Mutating a nanobody against DinI

The target was DinI from Pasteurellaceae, with this sequence: MTATIDIRIANMQKMEENKFARMMEIVEQRVGEEFPQTIVRVRKSSSISDINVFGLGKEGKKTVAEFMESLFEEGSAFDELNDEYY

The starting binder was this nanobody: DVQLVESGGGLVQAGGSLRLSCAASGFSFILYYMYWGRQAPGKGREWVSGISPTSRTTYYASSVKGRFTISRDNAKNTLYLQMNNLKPEDTALYYCATTAIFNRPPGGEPDYWGQGTQVTVSS

The predicted pose of the binder on its target:
Amino acid sequence: MTATIDIRIANMQKMEENKFARMMEIVEQRVGEEFPQTIVRVRKSSSISDINVFGLGKEGKKTVAEFMESLFEEGSAFDELNDEYY
Amino acid sequence: DVQLVESGGGLVQAGGSLRLSCAASGFSFILYYMYWGRQAPGKGREWVSGISPTSRTTYYASSVKGRFTISRDNAKNTLYLQMNNLKPEDTALYYCATTAIFNRPPGGEPDYWGQGTQVTVSS
Repeated sequence: MTATIDIRIANMQKMEENKFARMMEIVEQRVGEEFPQTIVRVRKSSSISDINVFGLGKEGKKTVAEFMESLFEEGSAFDELNDEYY
Repeated sequence: DVQLVESGGGLVQAGGSLRLSCAASGFSFILYYMYWGRQAPGKGREWVSGISPTSRTTYYASSVKGRFTISRDNAKNTLYLQMNNLKPEDTALYYCATTAIFNRPPGGEPDYWGQGTQVTVSS
């Protein structure tokens, strides 16, 4: 059974749509690199941001969330988006 | 639906302690920064403390640092504020708030707010 990471992101801050789509692509790429041999899907949500993790054990969701927290706190992966996060 | 419900407020003598709780539902708690804010009568809102999704990073306003401790229990979807050595100037409506990690770099308004719980510190 292949592990899956399904991430939904709500555009609550009304980021410009092309930049929001690019941010989602970066998240998908970086999560896929950190968790090889998983199926990673990142999609826009119309309501809330959410994560569903299957097949990475009882701590899988926590482990993925820790990576994503570090990714956004460090922030350099998103530098091409012209510092709209500052 | 997203809900943030605060509890644990009350009347306490100066020097006393209270522990506030914020019960969260309707979202993936582990993806969200959590915050405590407060508003005293006739004053603006003030951020008190914040905590990252996995508790690796915490923030405290200088007025409460060393007296208040923020924590979260991701298994119970609950945020806490332990308030020690309370002073009359801590009297306020205390509310929790949340922002998804995806919104953190812009740093804007929180995504959601609770209704608040009253803390009154008598001299």

The site on DinI combined a hydrophobic patch, formed by Ile7, Ile9, Met68 and Phe72, with a polar border. The helix carrying Met68 also presented Glu66, Glu69 and Glu73, while loops supplied Met12, Gln13, Ser49 and Asp50. The nanobody placed Ile101 and Phe102 of CDR3 on the patch, laid CDR2 along the acidic helix, and spanned that helix and the Ser49 loop with CDR1.

Numbering is sequential along each chain and follows no antibody scheme. Mutated residues always belong to the binder, and the partners they touch belong to DinI. Every structure and outcome here is a model's prediction, plausible but never checked by experiment. Each variant was built on the baseline, meaning the best design up to that point, and compared with it.

The first variant carried N103D and P106F in CDR3. Asn103 had rested against DinI's Met12 and Gln13, while Pro106 only grazed Gln13 and Tyr85. Predicted binding after these mutations was stronger, and both entered the baseline. Asp103 kept the same partners, Phe106 made no lasting contact, and the binder's Glu109 lost its backbone hydrogen bond to Gln13. These contacts did not explain the gain.

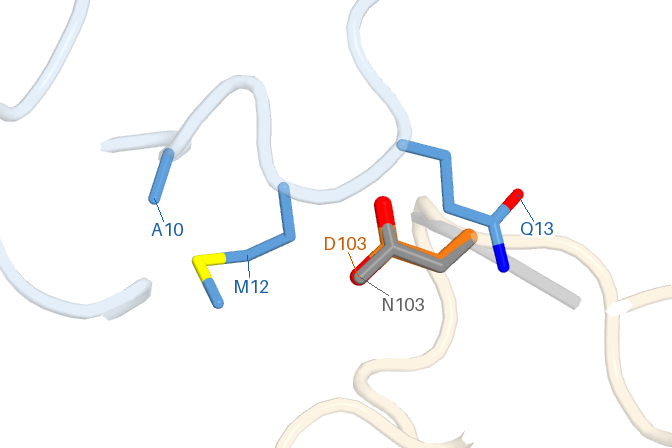
N103D is shown with the old side chain in gray, the new one in orange, and DinI's Ala10, Met12 and Gln13 in blue. In every panel, a dashed line is a polar contact in that particular model; the text goes by what most predictions agree on, which may be fewer bonds.

Next came I101F and Y112T. Ile101 had packed against Met68 on the target helix, and Tyr112 had brushed Met12, Ser47 and Ile48. The computed effect on binding was detrimental. Phe101 reached Phe72 as well as Met68, while Thr112 had no steady partner. The ring may have fitted awkwardly, or the tyrosine may have mattered more than its light contacts suggested.

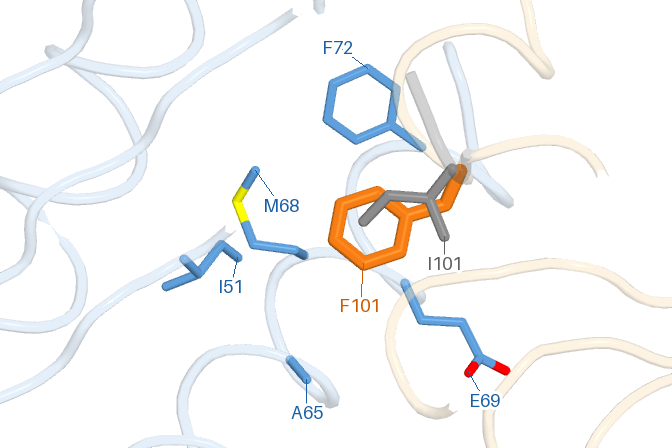
I101F is shown beside DinI's Met68, Glu69 and Phe72.

Another variant combined S28K and F102L. Ser28 in CDR1 had hydrogen-bonded to Asp50, and Phe102 had nestled among Ile7, Ile9, Ser49, Met68 and Phe72. This pair was predicted to underperform the baseline by a wide margin, and the binder could not be placed reliably. Leucine is hydrophobic but lacks the ring's broad face, so it may have filled the patch poorly, though the lysine could share the blame.

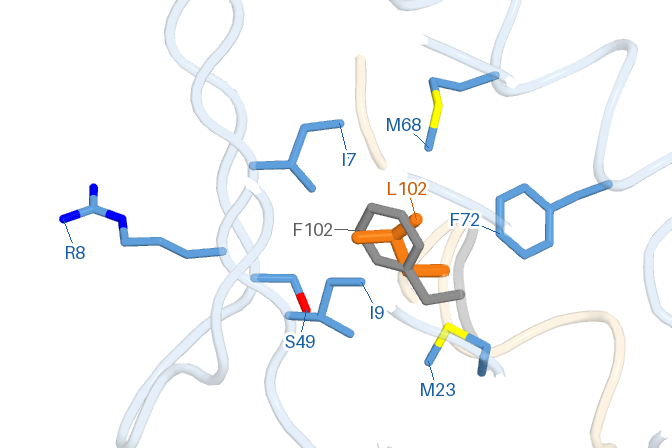
F102L is shown with DinI's Ile7, Ile9, Met68 and Phe72.

G26F and Y32S both changed CDR1. Gly26 had lain just within reach of Ile48, and Tyr32 had hydrogen-bonded to the backbone of Ser49. Modelled binding afterward was far weaker. Phe26 only skimmed Ser47 and Ile48, Ser32 lost touch with the target, and the binder shifted position. Serine retains a hydroxyl, but it was probably too short to deliver it to the target loop.

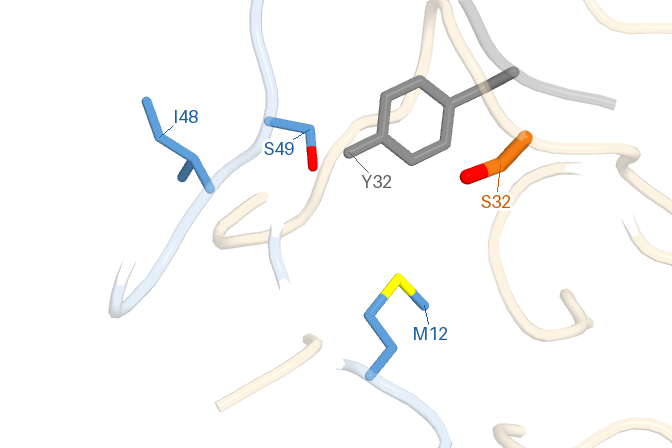
Y32S is shown near DinI's Met12, Ile48 and Ser49.

R56L, F102Q and R104Q came together. In the baseline, Arg56 of CDR2 formed salt bridges with Glu69 and Glu73 and a hydrogen bond to Ser70. Phe102 covered the hydrophobic patch, and the backbone of Arg104 bonded to Gln13. The predicted effect was severely detrimental. Leu56 merely leaned on Glu69, and Gln104 had no stable contact. Gln102 touched Ile9, Met23 and Phe72 and bonded to the backbone of Ala10, but that bond apparently could not offset the lost charge pairing and aromatic packing.

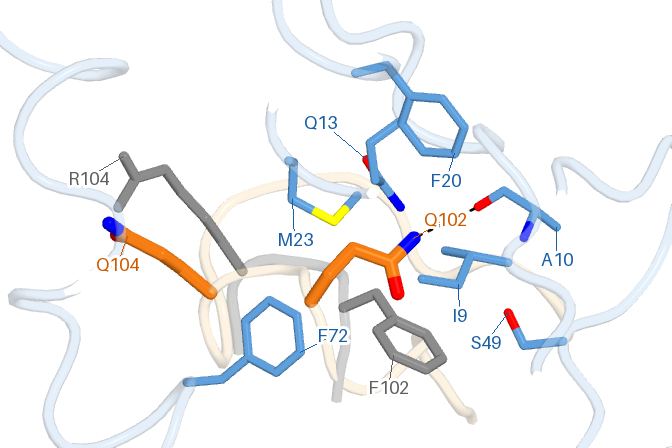
F102Q and R104Q are shown with DinI's Ile9, Ala10, Gln13, Met23 and Phe72.

L31E and F102E introduced glutamates. Leu31 had lain against Asp50 and Ile51, and Phe102 against the patch around Ile9 and Met68. The variant fell far below the baseline in the predictions, with no dependable bound arrangement. A likely reason was the cost of stripping water from carboxylates on a nonpolar surface, perhaps compounded by repulsion between the binder's Glu31 and DinI's Asp50.

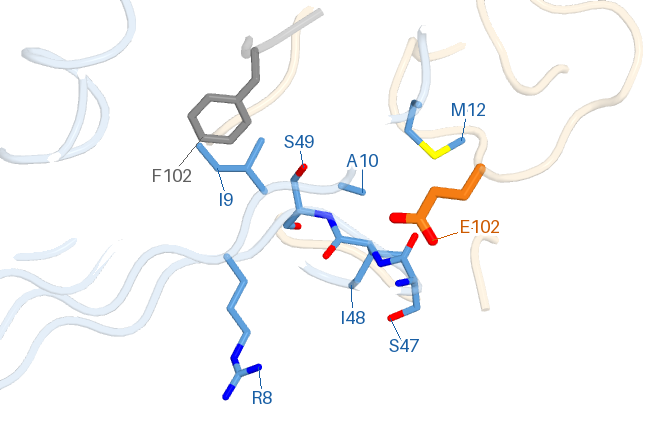
F102E is shown with the variant laid onto the earlier design's pose, near DinI's Ile9, Met12 and Ser49.

Y33F and D103R followed. Tyr33 in CDR1 had hydrogen-bonded to Glu73, and Asp103 had sat against Met12 and Gln13. Binding after these mutations was expected to be much weaker. Phe33, lacking the hydroxyl, no longer held the target, and Arg103 kept only Gln13. The missing bond, the charge reversal or both could have been responsible.

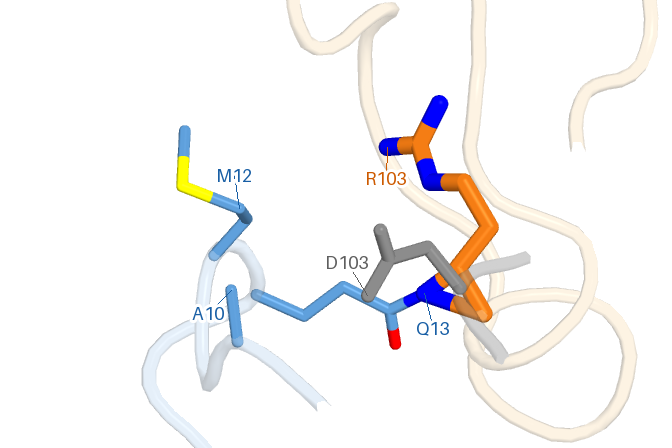
D103R is shown beside DinI's Ala10, Met12 and Gln13.

I30V was paired with F102H. Ile30 had packed along Lys61, Lys62 and Ala65 of the target helix, and Phe102 had bridged that helix and the Ile9 strand. The modelled effect was strongly unfavorable. Val30 lost Lys62, while His102 touched Ile9, Met23 and Phe72 and hydrogen-bonded to Ser49 and the backbone of Ala10. It gave up Ile7 and Met68, suggesting that a smaller, polar ring was a poor substitute even with its hydrogen bonds.

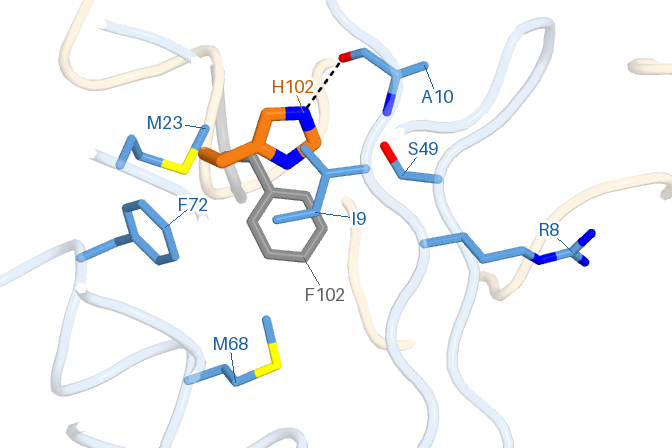
F102H is shown among DinI's Ile9, Ala10, Met23, Ser49 and Phe72.

D103R then appeared with Y112F. Asp103 had contacted Met12 and Gln13, and Tyr112 had lightly touched Met12, Ser47 and Ile48. This variant was computed to underperform the baseline. Arg103 again lost Met12, and Phe112 stayed at the fringe, near Met12 and Ile48. The repeated setback suggested that a long, positive side chain suited position 103 poorly, although arginine was never tested alone.

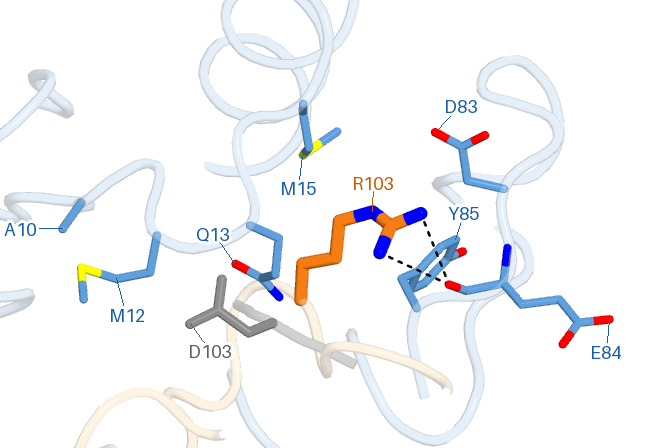
D103R is shown with DinI's Met12, Gln13, Asp83 and Glu84.

I30L, Y32W and Y33F all lay in CDR1. Ile30 had touched Lys61, Lys62 and Ala65, Tyr32 had bonded to the Ser49 backbone, and Tyr33 to Glu73. Predicted binding was weaker. Leu30 lost Lys62, Trp32 settled against Ile48, and Phe33 only grazed Glu73. The binder's Pro105 and Phe106 gained packing elsewhere, but that seemingly did not make up for losing the tyrosines' hydrogen bonds.

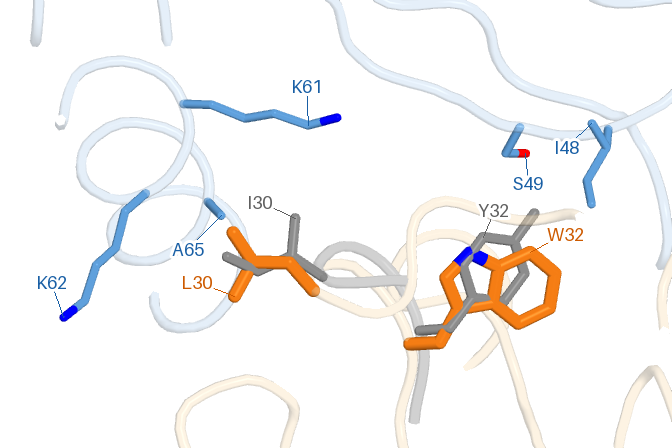
I30L and Y32W are shown with DinI's Ile48, Ser49, Lys61, Lys62 and Ala65.

The next mutations were L31H and R56E. Leu31 had rested on Asp50 and Ile51, and Arg56 had engaged Glu69, Ser70 and Glu73. Their computed effect was highly detrimental, leaving no trustworthy pose to inspect. Glutamate at position 56 would face an already acidic helix, so repulsion was a plausible cause, and histidine may also have disturbed the packing at position 31.

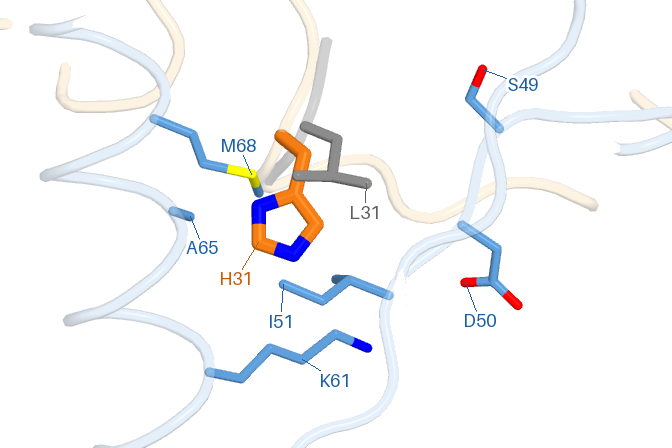
L31H is shown with the variant laid onto the earlier design's pose, beside DinI's Asp50, Ile51, Ala65 and Met68.

F102D, D103Y and Y112F changed CDR3. Phe102 had occupied the hydrophobic patch, Asp103 had met the Met12 and Gln13 loop, and Tyr112 had skirted Met12, Ser47 and Ile48. The model put this variant far behind the baseline and left its position on DinI uncertain. A short, charged aspartate on the nonpolar patch was the likeliest cause, though the other mutations may have contributed.

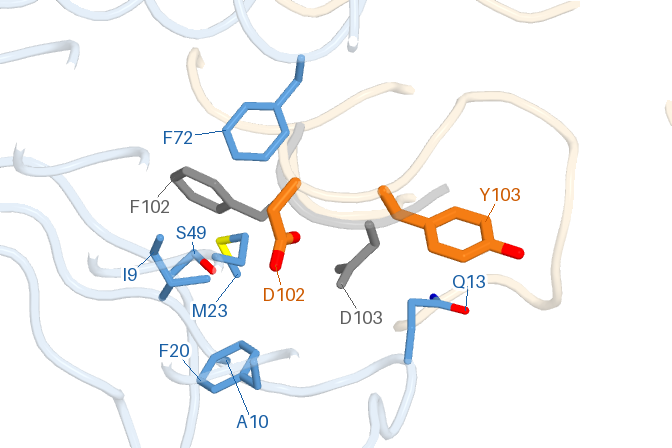
F102D and D103Y are shown with DinI's Ile9, Gln13, Met23 and Phe72.

S52H, F102S and R104L spanned CDR2 and CDR3. Ser52 had hydrogen-bonded to Glu69, Phe102 had lain on the patch, and Arg104 had reached Gln13 through its backbone. Binding was predicted to be far weaker, and no convincing complex emerged. Serine at position 102 would leave much of the patch uncovered, and histidine at position 52 might crowd the target helix.

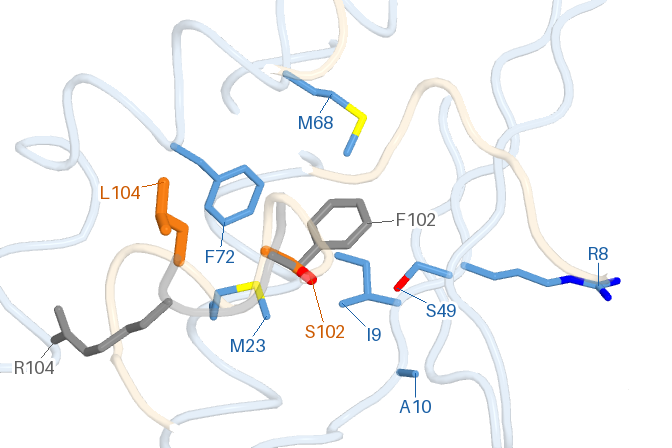
F102S and R104L are shown with DinI's Ile9, Ser49, Met68 and Phe72.

S28Y, F102L and Y112L made up another variant. Ser28 had bonded to Asp50, Phe102 had packed between strand and helix, and Tyr112 had made glancing contact with the target loops. The expected effect on binding was very unfavorable, again without a reliable pose. Leucine at position 102 had now fared badly with different companions, which pointed to a need for the ring, although both variants also replaced Ser28.

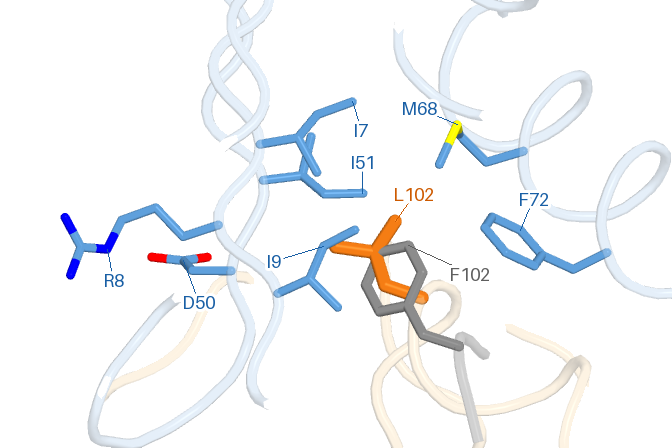
F102L is shown near DinI's Ile7, Ile9, Ile51, Met68 and Phe72.

A100S came with D103N, which restored the starting asparagine. Ala100 had scarcely reached Ser49, and Asp103 had lain against Met12 and Gln13. Modelled binding after the change was weaker. Ser100 remained marginal, Asn103 kept only Gln13, and the binder's Glu109 regained its backbone bond to Gln13. This fitted a preference for aspartate at position 103, but a cost from the new serine could not be excluded.

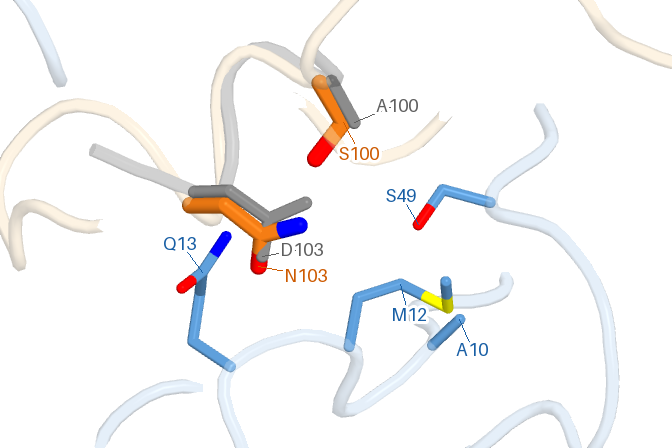
D103N and A100S are shown with DinI's Met12, Gln13 and Ser49.

P53N and D111L were tried next. Pro53 in CDR2 had rested on Glu69, and Asp111 in CDR3 on Met12. The predicted effect was detrimental. Both replacements kept those partners, and Asn53 even added a backbone hydrogen bond to Glu69, so the contacts did not account for the result. Losing proline's restraint on the loop was one possibility.

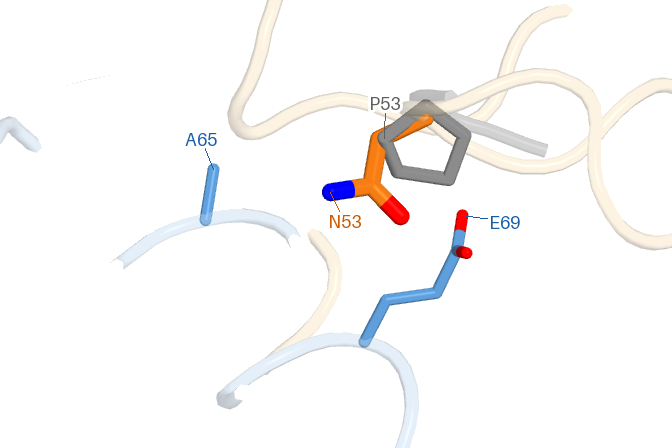
P53N is shown beside DinI's Ala65 and Glu69.

I101L was combined with E109V. Ile101 had packed against Met68, and Glu109 had only brushed Gln13. This variant was predicted to roughly match the baseline and was not carried forward. Leu101 touched both Met68 and Phe72, while Val109 stayed at the edge of Gln13. Both mutations seemed tolerated, unless opposing effects cancelled.

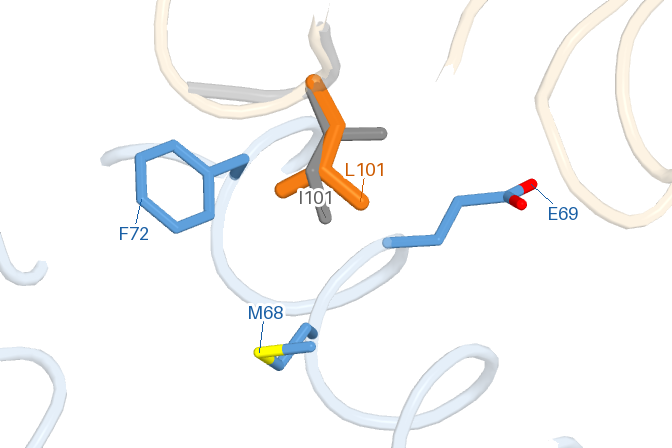
I101L is shown with DinI's Met68, Glu69 and Phe72.

E109V also appeared with F29I and P105Y. Neither Phe29 in CDR1 nor Pro105 in CDR3 had held a steady contact, and Glu109 had just reached Gln13. Predicted binding after these mutations was stronger, and all were kept. Tyr105 lay against Phe72, Gly75 and Phe78 and hydrogen-bonded to the backbone of Gly75. Val109 bonded to Gln13 through its own backbone, while Ile29 had no regular partner. Elsewhere, the binder's Leu31 gained Ala65 and Met68, its Ser28 lost the bond to Asp50, and its Phe102 lost Ile7. Tyrosine plausibly helped by extending the hydrophobic interface and anchoring its edge, but no variant isolated that contribution.

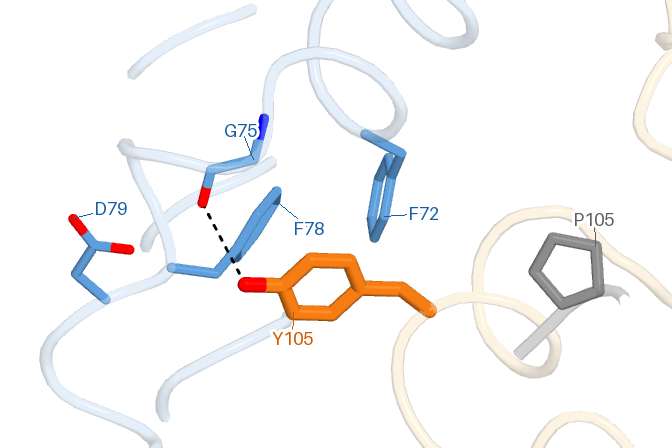
P105Y is shown with the old binder laid onto the new pose, beside DinI's Phe72, Gly75 and Phe78.

That variant was the best predicted design overall, differing from the start by F29I, N103D, P105Y, P106F and E109V. Its modelled interface was confident, and its Phe106 now packed against DinI's Met15, Met23 and Leu81.

Its sequence was: DVQLVESGGGLVQAGGSLRLSCAASGFSIILYYMYWGRQAPGKGREWVSGISPTSRTTYYASSVKGRFTISRDNAKNTLYLQMNNLKPEDTALYYCATTAIFDRYFGGVPDYWGQGTQVTVSS

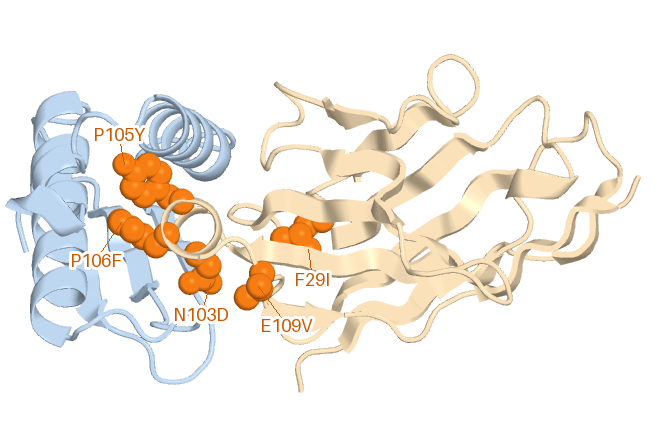
The whole final complex is shown with DinI in pale blue, the binder in pale orange, and the side chains that differ from the start as orange spheres.

What, then, did DinI want from a binder? The predictions favored a hydrophobic CDR3 centered on Phe102. Every variant replacing it with a smaller, polar or charged residue fared far worse, though always alongside other mutations. Around it, they favored isoleucine or leucine at position 101, aspartate at 103 against the target's Met12 loop, and, as part of successful combinations, aromatic residues at 105 and 106.

At the border, the predictions favored keeping the binder's Ile30 and Leu31 for packing, Tyr32 and Tyr33 for hydrogen bonds, and Ser52, Pro53, Thr54 and Arg56 facing the acidic helix. They argued against putting charge on the hydrophobic patch, placing an acid opposite the target's glutamates, or removing those CDR1 tyrosine hydroxyls. Extra contacts alone were a poor guide, since several variants gained them and were still predicted to bind more weakly.